# A nanobody against an HPt domain protein from Thiothrix eikelboomii

Our target is the HPt (histidine-containing phosphotransfer) domain-containing protein: MITNIEPMDGVNLEQGLRNTGDSVKVYTRLLANFFISCPDYHQQLQAAIQENKPEQIRRVIHKLYGVSELLGVELIARDCSFLLSNPQTQAENQLLMESKLSNLLLHLDRIYMQNQDKIQIWNKR

Our starting nanobody, numbered sequentially like the target: QVQLVETGGGLVQPGGSLRLSCTASGFTVSDNLMTWYRQAPGKQRELVAVILSGGGGTNYTDSVRGRFTISRDNTKNMVYLQMNSLKPEDTAVYYCNVPDTDSWGQGTQVTVSS

A model of the two together, with the target as the first chain:
């Protein structure tokens, strides 16, 4: 049983542990499940963007925000928070919003790829 | 505390070049989407260029595409805007920004006139 967690880029471990009841075992299971799900979130977002479905984009971002905020995955949560808080009411916002969406897709890939060893460890037992 | 300081502005002839620099403190440039904005007198601030988190690429508004290049130096925690083939309509105060923050620097003035 891991009693302490090594620092991870883009993850506020202290906040995530606090939000999930201060159990390292519970928190690391939830984190591993989230990391495993990142490619699915990526695919859902990419499909919704390509099909120009703004309501579907918003729904996926809401789900992603809730989970990432709970677990302290700040890299993802900050992107989601920005996207949910900034309406596309001005022309210049389109480039910014598209860039932020692209950045979120990159962060989903990075979180997944950078934490493969932790997925293997935390899903074994 | 996030701080952004822009430098490199000046007076230049049409067709000339300038390189703007943005020094960032309080956060890591490579982990963030970074932007350049500009604001001409009496106009709204407009987005000019973006650079995505490490390895993600760049994009530009149509009026500067092909003339301006955004880049960064992660070892110095700096962002740059190389401006070539400058036109009078590029005259503005230029700001770098991290869209997730309300922090803005003083900007740097670029004036393009004959």

Every structure here is a computed model, and every effect on binding is a prediction drawn from those models rather than a measurement.

## The three CDR loops

We begin in CDR2 with p.Ser53Pro, and predicted affinity drops sharply from the parent, our best design so far. The binder's Ser53 hydrogen-bonds to the target's Asn103 and His107, and also makes a backbone hydrogen bond with Asn103. Proline has neither a hydroxyl nor a backbone NH, which may be why this mutant finds no convincing way to dock.

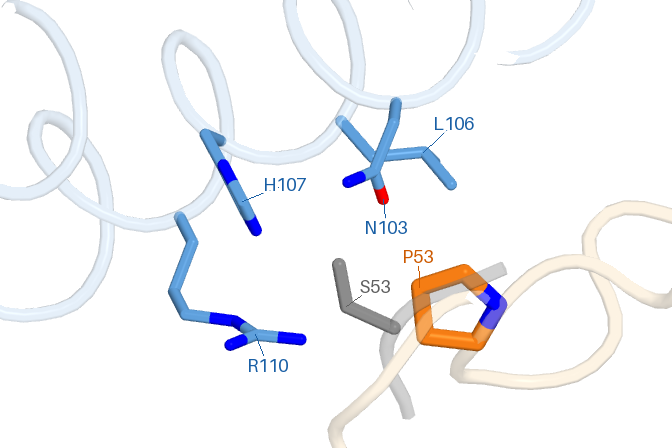
Close-up of p.Ser53Pro, with the old side chain in gray, the new one in orange, and the target's Asn103, Leu106, His107 and Arg110 in blue. Only one of the repeated predictions is pictured each time, with dashes for its possible hydrogen bonds; the text goes by what most predictions agree on, which may be fewer bonds.

For p.Asp100Glu, in CDR3, the prediction is no real departure from the parent. The binder's Asp100 forms a salt bridge with the target's Lys100 while sitting near the like charge of Asp79. Glutamate keeps both relationships and also reaches the target's Phe82. That extra touch seems to buy nothing, so we keep aspartate.

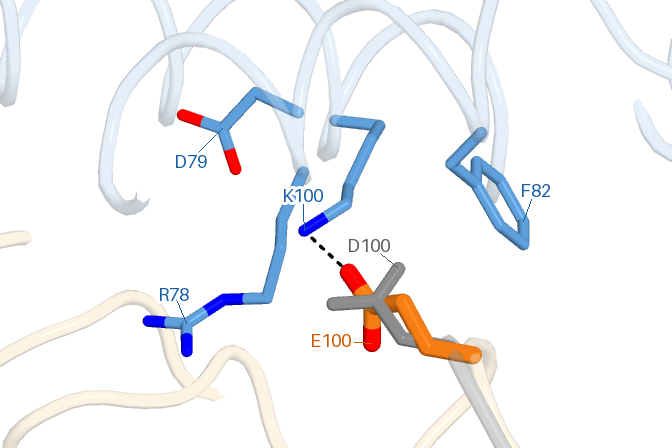
Close-up of p.Asp100Glu with the target's Arg78, Asp79, Phe82 and Lys100.

Set p.Leu33Gly against the parent, and the predicted advantage goes to the parent by a wide margin. Leu33, in CDR1, lies against the target's Ser99, Lys100 and Asn103. With glycine, the model cannot place the binder reliably. Even polar residues offer carbon atoms to pack against, and leucine presumably fills the space over them.

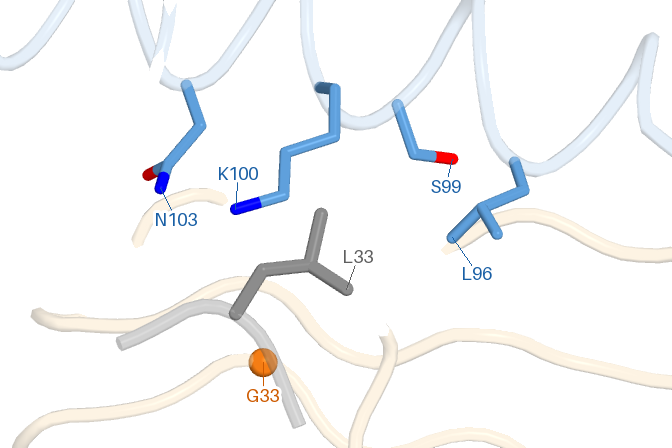
Close-up of p.Leu33Gly with the target's Leu96, Ser99, Lys100 and Asn103.

Next door, binding after p.Asn32His is predicted to be better than the parent's. The asparagine has no lasting contact with the target, whereas histidine rests against the target's Arg78, a reasonable partner for a flat ring. Over in CDR2, the binder's Gly54 also gains a backbone hydrogen bond to the target's Arg110. Either could contribute, and this mutant becomes our parent.

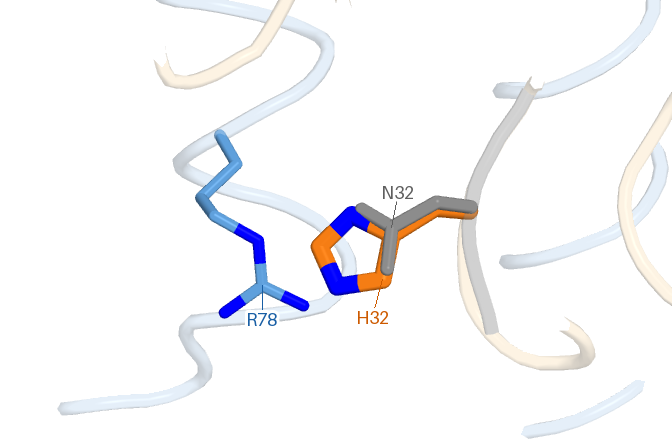
Close-up of p.Asn32His with the target's Arg78.

Placed in that parent, p.Asp102Asn leaves predicted binding about where it was. Neither side chain at this CDR3 position engages the target consistently, so removing the charge probably goes unnoticed. The binder keeps Asp102.

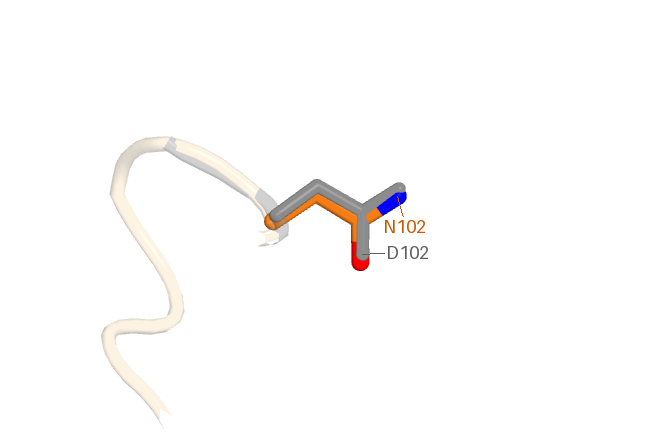
Close-up of p.Asp102Asn, with no target residue near enough to draw.

## CDR2 and the helix bearing Asn103

With p.Ser53Tyr, modelled affinity is greatly diminished. Tyrosine leans on the target's Leu106, His107 and Arg110, and the binder's Leu52 picks up Leu106. But look at the cost: serine's hydrogen bonds to Asn103 and His107 disappear, as does the bond from Gly54 to Arg110. Added packing appears to be a poor substitute for this polar network.

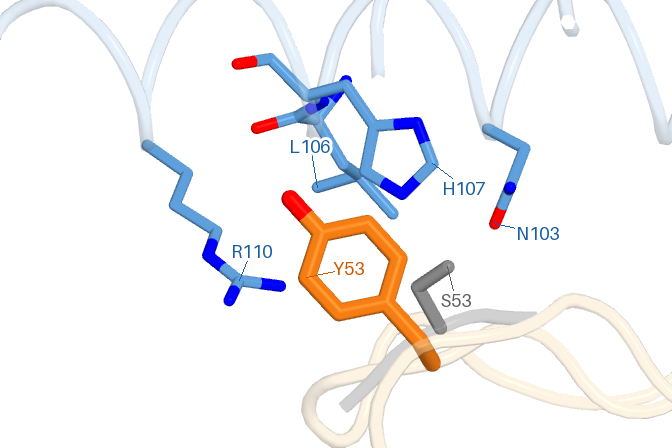
Close-up of p.Ser53Tyr with the target's Asn103, Leu106, His107 and Arg110.

The prediction for p.Gly55Leu is a decline from the parent. This CDR2 glycine only grazes the target's Leu106, and leucine finds no stable partner. Leu52 again gains Leu106, and Gly54 again loses Arg110. Glycine permits backbone angles that other residues resist, so the mutation may be reshaping the loop.

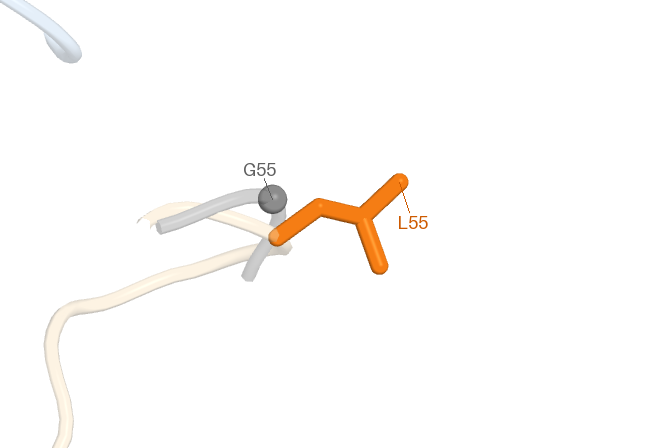
Close-up of p.Gly55Leu, with no target residue within drawing range.

Between p.Leu52Asn and the parent, computed binding strongly favors the parent. The binder's Leu52 covers the target's Ser99, Ser102 and Asn103. You might expect an amide to suit such polar neighbors, yet no trustworthy complex emerges. The likely requirement is a nonpolar side chain lying snugly on the helix.

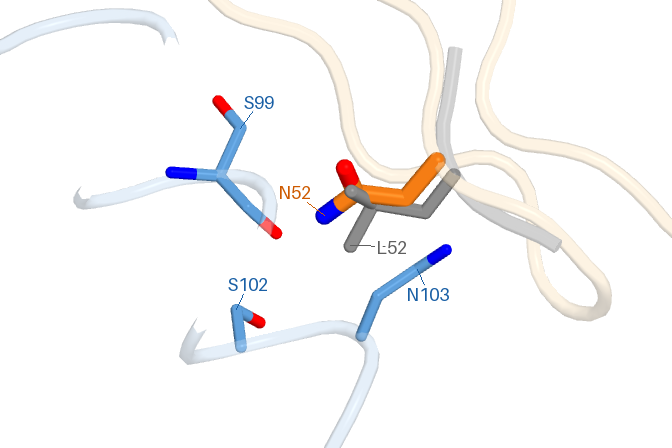
Close-up of p.Leu52Asn with the target's Ser99, Ser102 and Asn103.

After p.Ser53Leu, the binder is expected to bind worse than the parent. Leucine packs against the target's Asn103, Leu106 and His107, and Leu52 reaches Leu106 as well. Serine's side-chain hydrogen bonds are lost, along with Gly54's bond to Arg110. The backbone bond to Asn103 survives, though, which may explain why the loss is milder than with tyrosine.

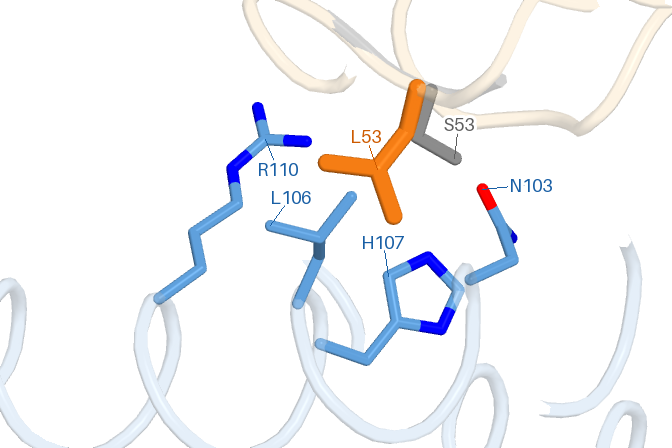
Close-up of p.Ser53Leu with the target's Asn103, Leu106, His107 and Arg110.

## Around the target's Leu95 and Leu96

Introducing p.Thr35Lys shifts predicted binding very unfavorably. Thr35, at the end of CDR1, just brushes the target's Leu96, and the lysine mutant has no dependable docked arrangement. We can infer that a long, charged side chain fits badly beside this hydrophobic patch. A light contact need not mean room to spare.

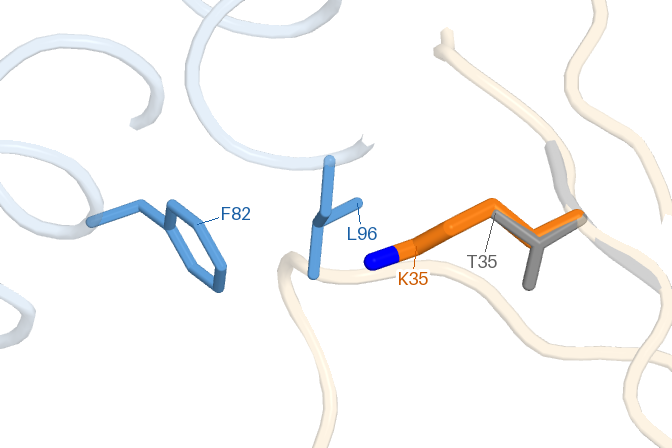
Close-up of p.Thr35Lys, laid onto the parent's pose, with the target's Phe82 and Leu96.

For p.Asn59Leu, computed affinity is again far below the parent's. Asn59, in CDR2, sits against the target's Leu95, so leucine sounds like a natural match. Yet the model settles on no clear binding mode. The parent's contacts do not explain this result.

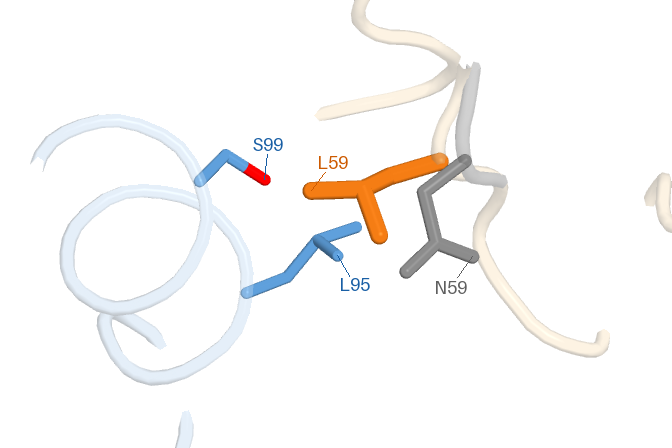
Close-up of p.Asn59Leu, laid onto the parent's pose, with the target's Leu95 and Ser99.

## Near the target's Arg78 and Arg110

With p.Ser53His, the forecast is a steep decline. Histidine can form hydrogen bonds, so in principle it could take over serine's links to the target's Asn103 and His107. Here, however, it yields no credible placement. Taken with proline, tyrosine and leucine, this suggests the position needs a side chain that is both small and polar.

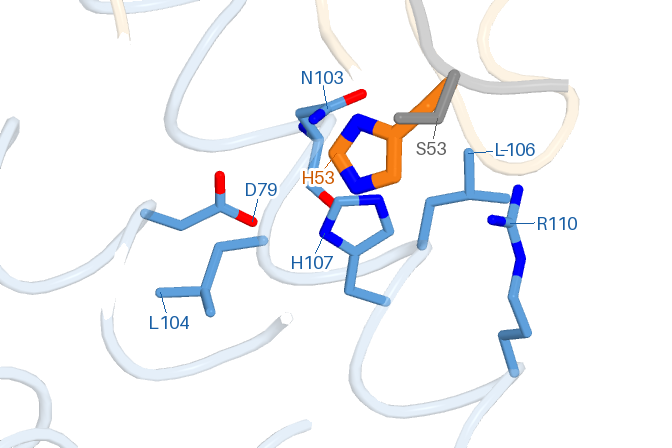
Close-up of p.Ser53His, laid onto the parent's pose, with the target's Asp79, Asn103, Leu104, Leu106, His107 and Arg110.

Compare p.Thr101Tyr with the parent, and the predicted advantage goes to the mutant. This CDR3 threonine has no persistent partner, while tyrosine reaches the target's Arg78. Aromatic rings pair well with arginine's flat, charged end, which is a plausible source of the gain. We carry Tyr101 forward alongside His32.

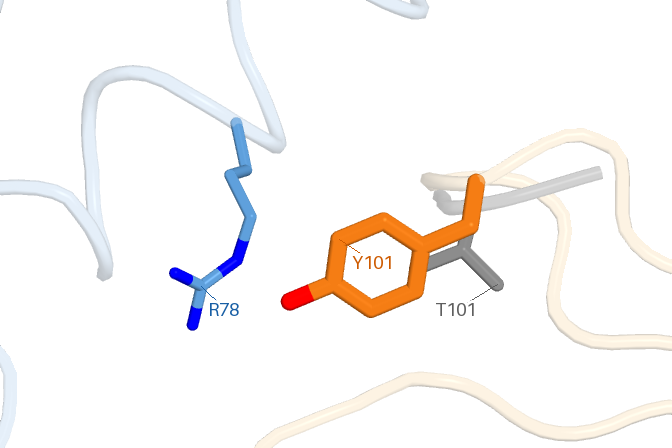
Close-up of p.Thr101Tyr with the target's Arg78.

Binding after p.Gly55Trp is modelled as weaker than that of the new parent. Glycine's faint touch on the target's Leu106 gives way to a tryptophan with no regular contact. The binder's Leu52 trades Ser102 for Leu106, and Gly54 loses its bond to Arg110. Leucine at position 55 costs that same bond, which supports the idea that the loop relies on glycine for its shape.

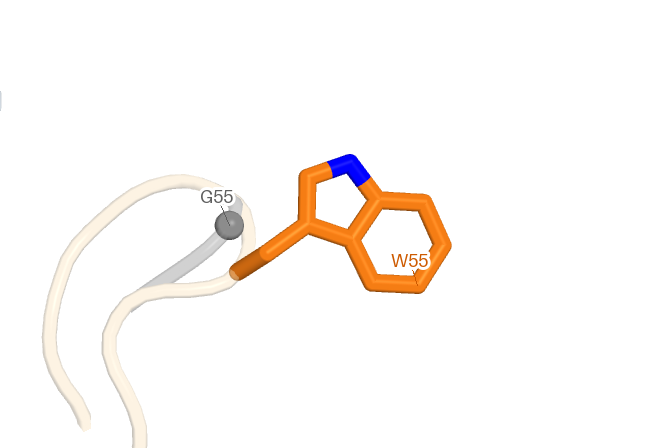
Close-up of p.Gly55Trp, with no target residue close enough to show.

Put p.Ser30Trp into the parent, and expected binding hardly moves. Serine and tryptophan alike only skim the target's Arg110 from CDR1. Meanwhile, the binder's Ser53 switches a hydrogen bond from the target's Asn103 to Arg110, apparently an even exchange. Ser30 stays.

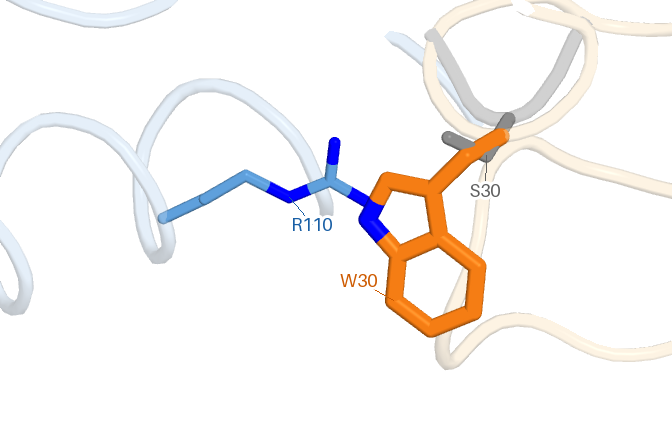
Close-up of p.Ser30Trp with the target's Arg110.

With p.Asp31Met, predicted affinity improves over the parent. This CDR1 aspartate touches the target's Leu75 and forms a salt bridge with Arg110. Methionine gives up both and rests against Asp9, in a target loop. Ser53 makes the switch we just saw, but that brought no gain with Trp30, so the contacts leave this result partly unexplained. Perhaps a neutral side chain is more comfortable near Asp9 than another acid. Met31 joins the parent.

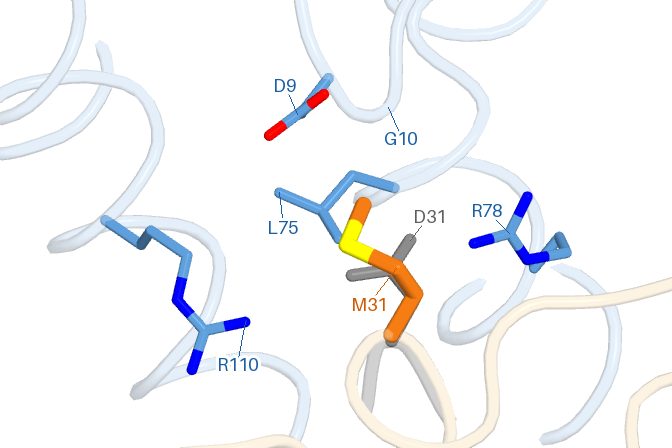
Close-up of p.Asp31Met with the target's Asp9, Gly10, Leu75, Arg78 and Arg110.

## Beside the target's Ser99

The prediction for p.Val50Ala is a large decline from the parent. Val50, in CDR2, nestles against the target's Leu95 and Ser99, whereas alanine scarcely reaches Ser99. CDR1 suffers too: Met31 loses the target's Asp9, His32 loses Arg78, and Leu33 loses Asn103. New contacts from Leu52 to Leu106, and hydrogen bonds from Ser53 to Asn103 and Asn59 to Ser99, do not compensate. Valine's bulk probably helps seat the whole binder, and we keep it.

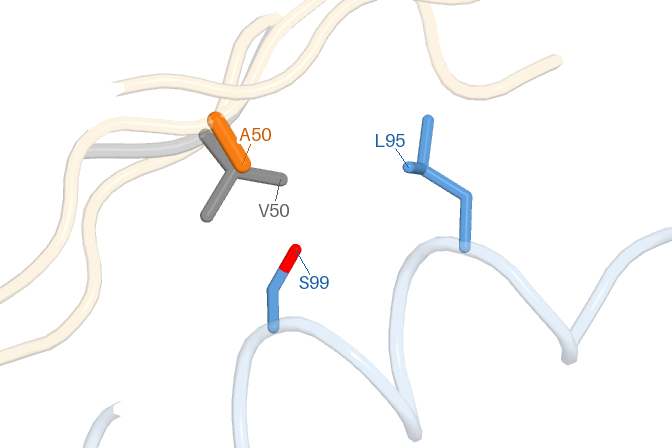
Close-up of p.Val50Ala with the target's Leu95 and Ser99.

## What this target wants

Our best design is p.Asp31Met/p.Asn32His/p.Thr101Tyr, with a confidently modelled interface and far better predicted binding than the start.

Here is its sequence: QVQLVETGGGLVQPGGSLRLSCTASGFTVSMHLMTWYRQAPGKQRELVAVILSGGGGTNYTDSVRGRFTISRDNTKNMVYLQMNSLKPEDTAVYYCNVPDYDSWGQGTQVTVSS

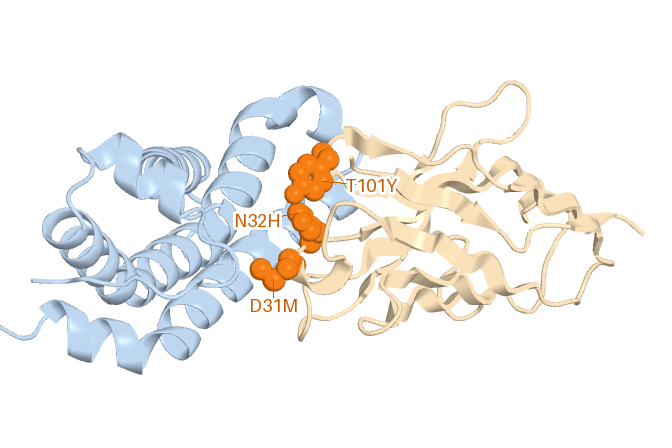
The whole final complex, with the target in pale blue, the binder in pale orange, and the side chains that differ from the start as orange spheres.

So what do the predictions favor? At the center, they favor nonpolar side chains that fill the space along the target's helix from Leu95 to Asn103. The binder's Leu33, Val50 and Leu52 do that job, joined by the untested framework residue Leu47. Shrinking 33 or 50, or making 52 polar, is heavily penalized.

Toward the target's His107 and Arg110, they favor a small hydrogen-bonding serine at binder position 53, the backbone bond from Gly54, and glycine at 55. In CDR3, Pro99 meets the target's Phe82, and either acid at 100 pairs with the target's Lys100.

The predicted gains come around this core, from neutral methionine at 31 and from rings at 32 and 101. Both rings meet the target's Arg78 when introduced, although only His32 clearly retains that contact in the final model.

Finally, the predictions argue against bulk or proline at 53, large side chains at 55, lysine at 35 and leucine at 59. And be wary of extra packing on the target's Leu106, because it keeps turning up in mutants that are predicted to bind worse.